Target, an SCP2 domain-containing protein (possibly just one domain of it): MESCKERIGKEYRETIKDIRRVWRAYTERGDEEIYDYGLCFDFVPSEEPGEEPYFRWQLSWGGPSDEFRFFVGPDFSLYKVEYWFMDWFDGAKITLRGKDFELLAEIWEHFFKEIAKMDESVRGQLGEEEWW

Starting design, a 63-residue helical minibinder: NAAEEIERRLRREGAAGALEYVRETFGDDEESAREALRELLASNPALSMFVRAIMDALDRRNR

The predicted pose of the binder on its target:
């Protein structure tokens, strides 16, 4: 069985291609597929010192599972997006860059950010960035 | 009704418009907001991920 590290590249490219299609359909034609894309959107708080909290857009569950993780500051501005692919006790991630990051940032800004802002319990969890 | 208006705002103004309507209409009355969202979910399952995300955020807001 291939490792998640060996499998994630293909899964990532296929997923980004599909999300780009769905997002373009929404922004150009008002297509509503985006509203039911994936399984859930929720907040994952930090469990340990040095661990970053994030918002999770979970795409699949069971085995394997995949998700995007949105990392935001206290003002809900996005600074990092990761794609995670996990199967059993194995996992791998890709940090989004370039046009792929821009796609997910657009989706965050236009779609998920307002939902995230409704959850007041999140504000105490986001903390200040480490730039004093 | 509220569920229909949430859906109408969603189609015309996106997530921001729908959520603005929810805030303006229900304010602190989270139970009425949840009931309207439950009704929307039942009537239009194609919005299910979005509607559930909002309902979950409201549940945490009370904490």
């Amino acid at each position: 069985m291939e490792s998640c590290k060996e499998r994630i590249g293909k899964e990532y490219r296929e997923t980004i291609k599909d999300i780009r299609r769905v997002w373009r359909a929404y922004t150009e034609r008002g297509d509503e597929e985006i509203y039911d894309y994936g399984l859930c959107f929720d907040f994952v708080p930090s469990e340990e010192p040095g661990e970053e909290p994030y918002f999770r857009w979970q795409l699949s569950w069971g085995g394997p599972s995949d998700e995007f993780r949105f990392f935001v500051g206290p003002d809900f501005s996005l600074y990092k997006v990761e794609y995670w692919f996990m199967d059993w006790f194995d996992g791998a991630k890709i940090t989004l860059r370039g046009k792929d990051f821009e796609l997910l940032a657009e989706i965050w800004e236009h779609f998920f950010k307002e939902i995230a802002k409704m959850d007041e319990s999140v504000r105490g969890q986001l903390g200040e960035e480490e730039w004093w | 009704n509220a569920a229909e208006e949430i859906e109408r705002r969603l189609r015309r103004e996106g997530a921001a418009g729908a959520l603005e309507y929810v805030r303006e209409t229900f304010g602190d009355d989270e139970e009425s907001a949840r009931e309207a969202l439950r009704e929307l979910l039942a009537s239009n399952p194609a919005l299910s991920m979005f509607v559930r995300a909002i309902m979950d955020a409201l549940d945490r807001r009370n904490r």

The site spans two stretches of the target. One runs from E32 to F43, with Y35 and D36 on a helix and C40 and F41 on a strand. The other includes helical F111, F112, E114, I115 and M118, followed by D119 in a loop. The binder faces them with helices 1, 2 and 4 and the loop leading into helix 4.

All structures and binding effects here are computed, not measured, and may be mistaken. Each mutant is made from, and compared with, the template: the best design so far.

## Mutant 1: P45D

Problem: What happens when P45D puts an acid in the binder's loop before helix 4?

Solution: The mutant ranks about level with the template, which stays. Both proline and aspartate only graze the target's D36, so the new charge probably has little to interact with. Elsewhere, the binder's R52 gains a hydrogen bond to the backbone of target L39, without lifting the rank.

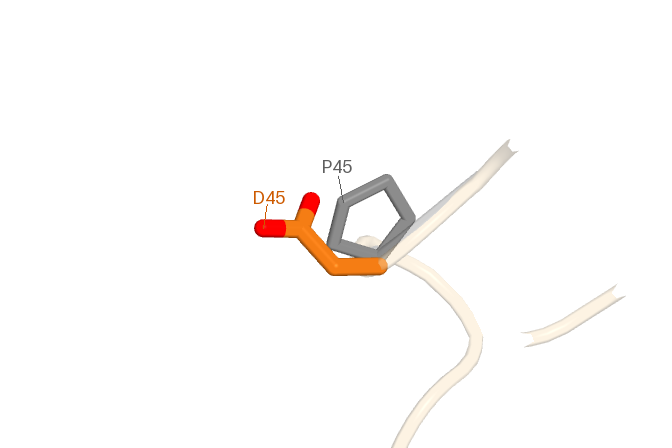
P45D, with the old side chain in gray and the new in orange; target residues, blue in these close-ups, are too distant to appear here. Here and below, any dashes link polar atoms that lie close in one sampled model; some don't hold up in repeat predictions, and the text doesn't count them.

## Mutant 2: M49A

Problem: How does the binder respond to M49A, which shortens a side chain near the start of helix 4?

Solution: It ranks far lower. In the template, M49 lies against the target's Y35, D36, C40, F111 and F112, while its backbone hydrogen-bonds to Y35 and D36. The mutant cannot be placed reliably on the target. Alanine could still offer those backbone bonds, so the likely loss is methionine's long, nonpolar reach.

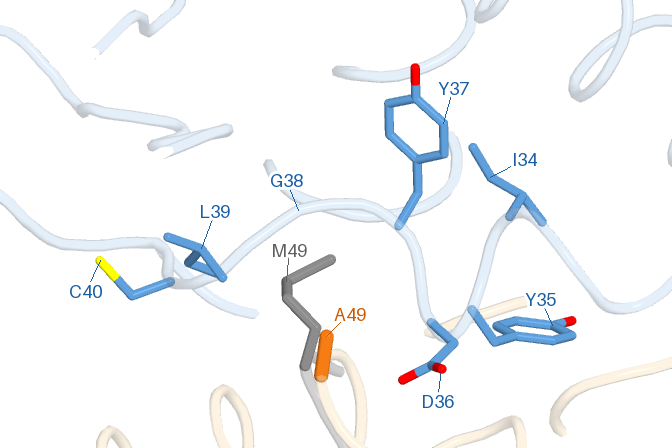
M49A, with target residues I34 through C40.

## Mutant 3: P45I

Problem: Back in the loop, what does the branched, hydrophobic replacement P45I do?

Solution: It is predicted to destabilize the complex greatly, and the binding mode becomes uncertain. Proline's marginal contact with target D36 doesn't explain this, especially since aspartate is tolerated here. One possibility is that proline and aspartate, both common in turns, suit the loop's shape better than isoleucine.

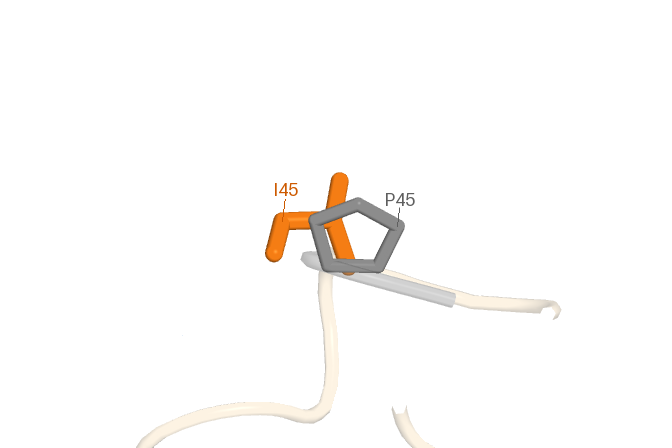
P45I, with no target residue near enough to be drawn.

## Mutant 4: R11M

Problem: R11M removes a positive charge from the binder's helix 1. Where does it rank?

Solution: Higher, and it becomes the template. R11 forms a salt bridge with the target's E32, and M11 rests against the same residue instead. Exposed salt bridges often contribute little because water competes for both charges, which may make this one dispensable. The contacts alone don't show why methionine comes out ahead.

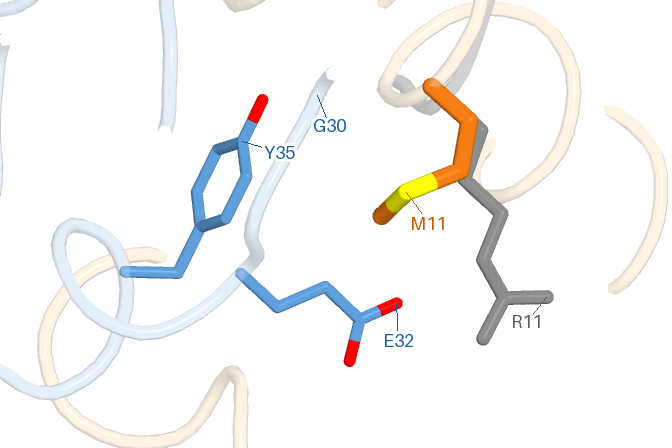
R11M beside target residues G30, E32 and Y35.

## Mutant 5: E7K

Problem: One turn earlier on helix 1, what comes of reversing a charge with E7K?

Solution: The mutant ranks far lower. The binder's E7 sits near the target's E32, so on paper lysine should turn repulsion into attraction. Yet no dependable pose emerges, and the contacts leave the drop unexplained. An apparent charge clash is not always an opening for improvement.

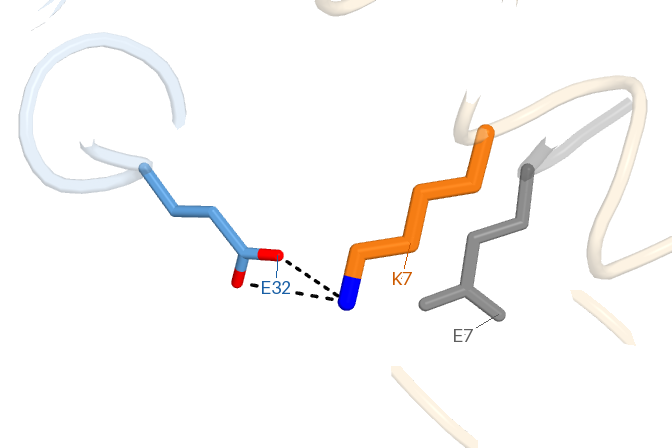
E7K and the target's E32.

## Mutant 6: A46V and F50R

Problem: What if A46V enlarges a loop residue while F50R puts a charge on helix 4?

Solution: The pair ranks lower, and the binder adopts a different pose. F50 nestles among the target's Y35, F111 and I115. R50 instead forms a salt bridge with D36 and a hydrogen bond to the Y35 backbone. Position 46 shifts from brushing E32, Y35 and D36 to brushing L39 and C40. The polar contacts may not repay the lost aromatic packing, though the two replacements can't be judged separately.

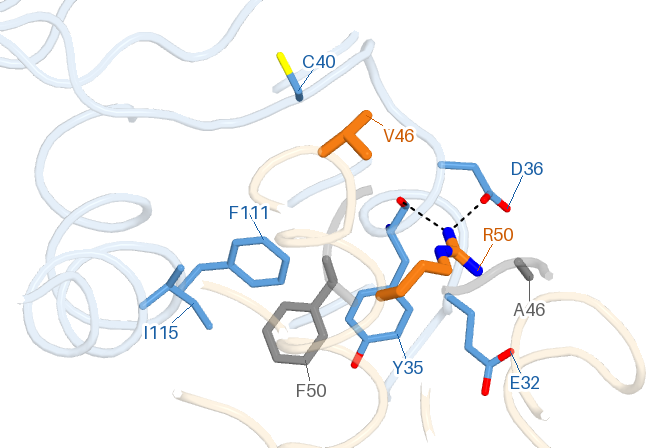
A46V and F50R, with target residues including Y35, D36, F111 and I115.

## Mutant 7: L19W and A53F

Problem: How does the binder fare with two new aromatics, L19W on helix 2 and A53F on helix 4?

Solution: Together they are predicted to destabilize the complex severely. In the template, L19 meets the target's E114, I115 and M118, and A53 meets F41 and I115. The mutant's placement is unresolved. Both positions already touch I115, so crowding is plausible, but either ring or both could be responsible.

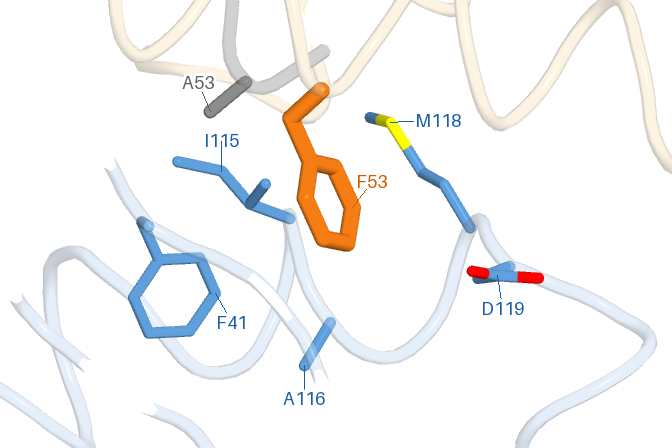
A53F, with target residues including F41, I115 and M118.

## Mutant 8: M49Q

Problem: What is the effect of M49Q, a polar replacement of similar length on helix 4?

Solution: This mutant ranks lower. Methionine's contacts include the target's Y35, C40 and F112, whereas glutamine leaves the pose in doubt. An amide is costly to bury without hydrogen-bond partners. Taken with the larger drop for alanine, this suggests that both length and nonpolar character matter at position 49.

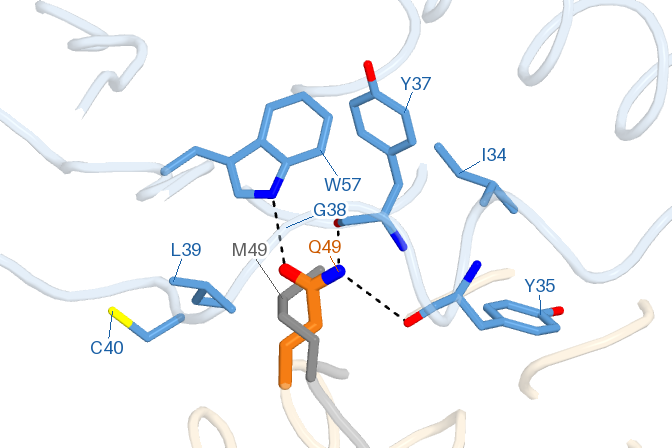
M49Q, with target residues including Y35, L39, C40 and W57.

## Mutant 9: A57K

Problem: Farther along helix 4, how does A57K change the prediction?

Solution: The replacement is predicted to destabilize the complex. A57 lies just within reach of the target's I115, M118 and D119. Lysine might in principle pair with D119, but the mutant has no trustworthy pose. A long, charged side chain may fit poorly beside the two hydrophobic residues.

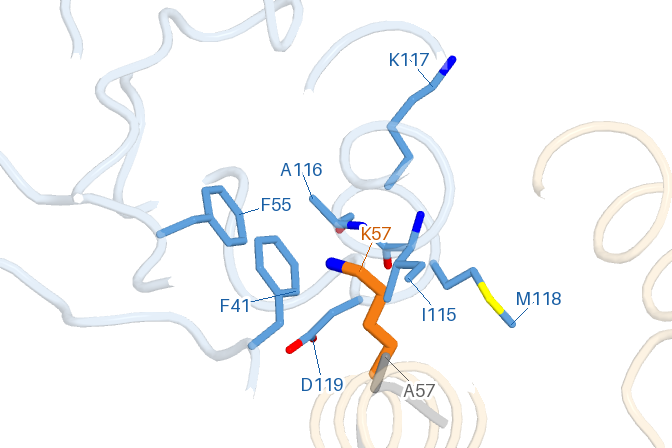
A57K laid onto the earlier design's pose, with target residues including I115, M118 and D119.

## Mutant 10: R23H

Problem: What follows when R23H swaps arginine for histidine on helix 2?

Solution: The design ranks lower. The binder's R23 makes a salt bridge with the target's E114, and with histidine the docking becomes uncertain. Histidine is shorter and mostly uncharged at neutral pH, so it probably cannot keep that pairing. This bridge seems harder to give up than the one at position 11.

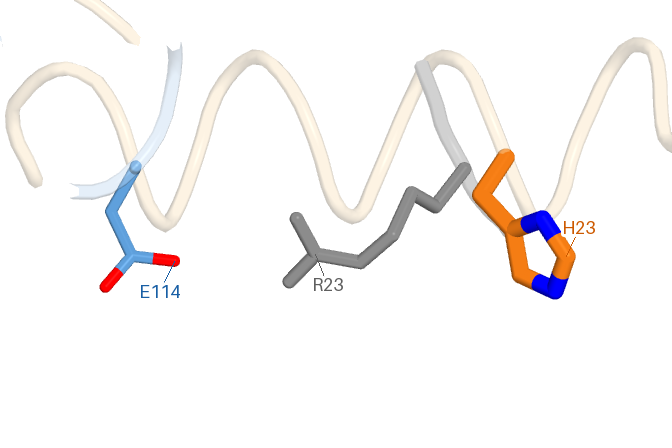
R23H and the target's E114.

## Mutant 11: L47E

Problem: L47E places an acid just before helix 4. How does it compare with the template?

Solution: It ranks far lower and finds no convincing position on the target. L47 normally leans on the target's Y35 ring. Glutamate is a poor partner for that surface and would add negative charge near E32 and D36, either of which could account for the drop.

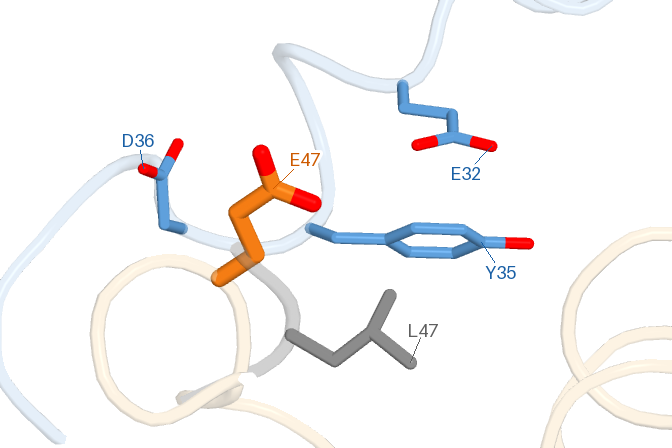
L47E with target residues E32, Y35 and D36.

## Mutant 12: F50L

Problem: What does F50L, a swap of one hydrophobic residue for another on helix 4, do?

Solution: The prediction is a strongly destabilized complex. F50 contacts the target's Y35, F111 and I115, and its backbone hydrogen-bonds to that of Y35. With leucine, the arrangement is no longer well defined. Hydrophobicity alone seems insufficient: a broad, flat ring probably fits between the target's aromatics better than a smaller, branched chain.

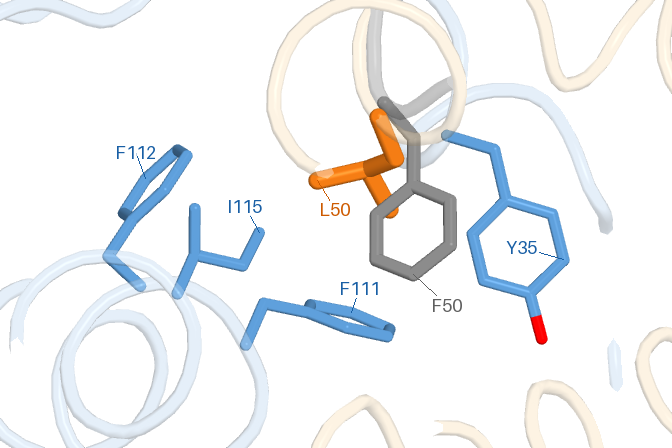
F50L among target residues Y35, F111, F112 and I115.

## Mutant 13: A15P

Problem: What happens when A15P brings proline into the early part of helix 2?

Solution: The mutant ranks far higher and takes over as the template, keeping M11. Like alanine, proline sits against the target's F111, and the neighboring binder residue A16 now touches E114. Proline disrupts the middle of a helix but often suits its first turn. Here it may steady the backbone while offering F111 a little more nonpolar surface.

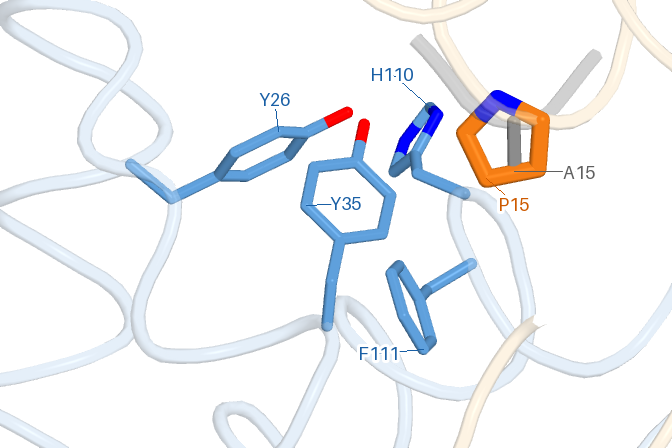
A15P with target residues Y26, Y35, H110 and F111.

## Mutant 14: L19V

Problem: One turn along helix 2, how does the smaller side chain of L19V fare?

Solution: The rank is essentially unchanged, so the template keeps leucine. Valine reaches the same target residues, E114, I115 and M118, and the binder's A57 now settles against M118. Position 19 appears to accept a modest hydrophobic side chain without needing leucine's exact shape.

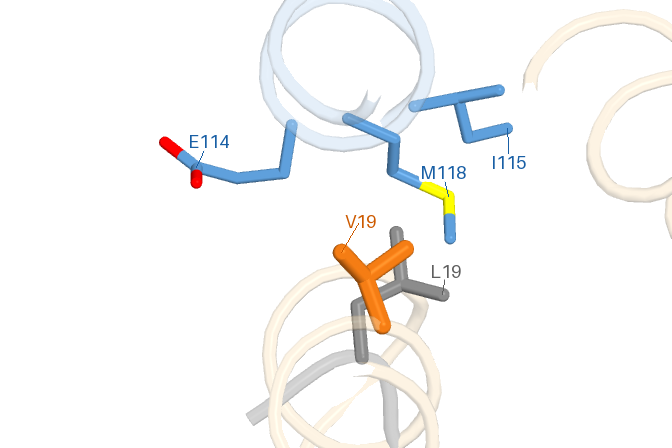
L19V with target residues E114, I115 and M118.

## Mutant 15: F50M

Problem: What does F50M yield, with a flexible side chain in place of the ring on helix 4?

Solution: It ranks far below the template. Methionine can often mold itself to a hydrophobic pocket, but here no reliable pose replaces the fit of F50 against target Y35, F111 and I115. Together with the leucine result, this points to a need for the ring's size and shape.

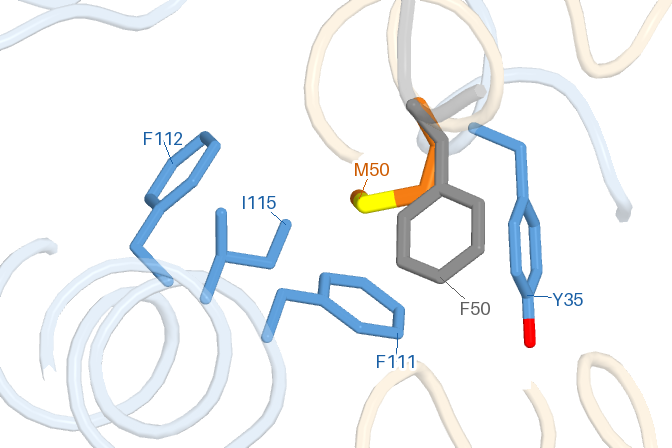
F50M among target residues Y35, F111, F112 and I115.

## Mutant 16: F50L and A53L

Problem: What if F50L is combined with A53L, shrinking one side chain on helix 4 and enlarging another a turn away?

Solution: This combination is predicted to destabilize the complex sharply. F50 and A53 both contact the target's I115, with A53 also touching F41, but moving bulk from one to the other leaves the pose undetermined. F50L alone already causes a large drop in an earlier template, so we learn only that A53L does not rescue it.

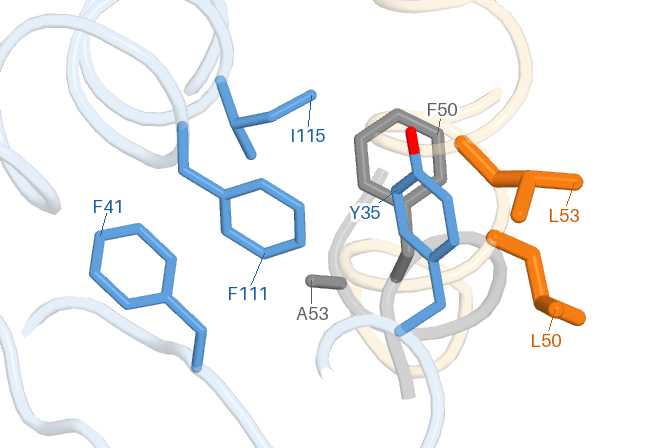
F50L and A53L with target residues Y35, F41, F111 and I115.

## Mutant 17: P15R

Problem: How does P15R, a long, positively charged replacement on helix 2, affect the design?

Solution: It ranks far lower, and the binder takes up another pose. Where P15 meets the target's F111, R15 lies along Y35 and forms salt bridges with E32 and D36. Those bridges look attractive, but apparently don't make up for losing a compact residue against F111 and the pose that goes with it.

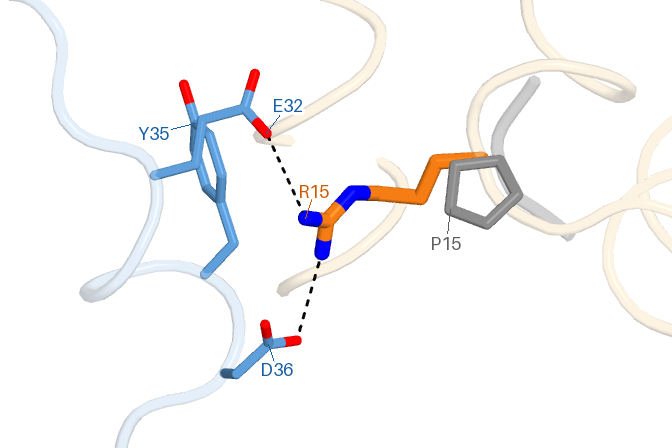
P15R, with the old binder laid onto the new pose, beside target residues E32, Y35 and D36.

## Mutant 18: M11R and A46G

Problem: What results when M11R restores arginine on helix 1 and A46G removes a methyl group from the loop?

Solution: The pair ranks higher and becomes the template. R11 regains its salt bridge with the target's E32. G46, like alanine, only skims E32, Y35 and D36, while the binder's L58 loses contact with M118. Glycine may let the loop relax, but it is never tested alone, and methionine outranks arginine at position 11 in an earlier template. Neither replacement can claim the gain by itself.

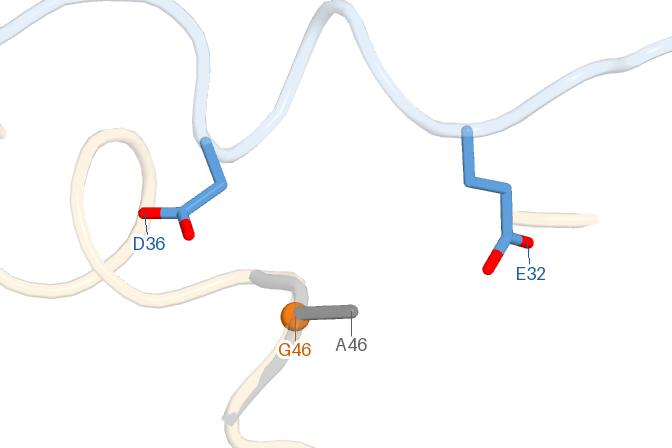
A46G with target residues E32 and D36.

## What this target wants

Mutant 18 is the best design overall. It ranks far higher than the start and has a confidently predicted interface. With position 11 back to arginine, it differs from the start only by A15P and A46G.

Final design: NAAEEIERRLRREGPAGALEYVRETFGDDEESAREALRELLASNPGLSMFVRAIMDALDRRNR

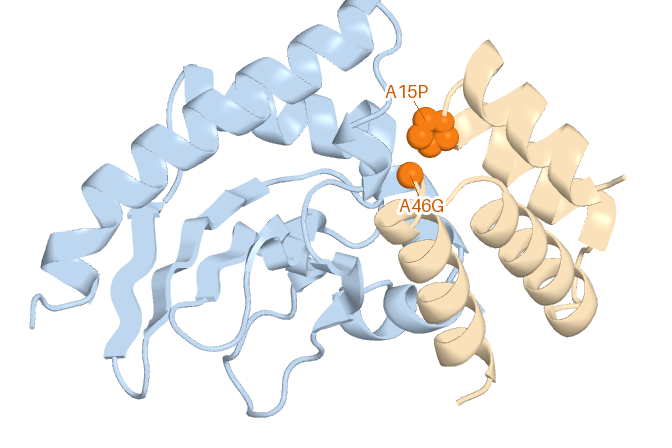
The whole final complex, with the target in pale blue, the binder in pale orange and the side chains that differ from the start as orange spheres.

The predictions favor a hydrophobic core built around the target's Y35, F111 and I115. On the binder, that means a long, nonpolar methionine at 49, the phenylalanine ring at 50 and leucine at 47. In the model, the backbone of residues 49 and 50 also hydrogen-bonds to Y35. Proline is favored at 15, against F111, and either leucine or valine serves at 19.

Around that core, the predictions favor arginine at 23 for the target's E114, and alanine over lysine at 57. Alanine also looks the safer choice at 53, although larger residues are tested there only in pairs. Position 11 accepts arginine or methionine. The loop takes proline or aspartate at 45, and glycine at 46 does well alongside R11.

The predictions argue against shrinking the core residues or making them polar, against isoleucine at 45, and against adding positive charge simply because the target has an acid nearby. Mutants carrying K7, R15, R50 or K57 all rank lower, even those that form new salt bridges.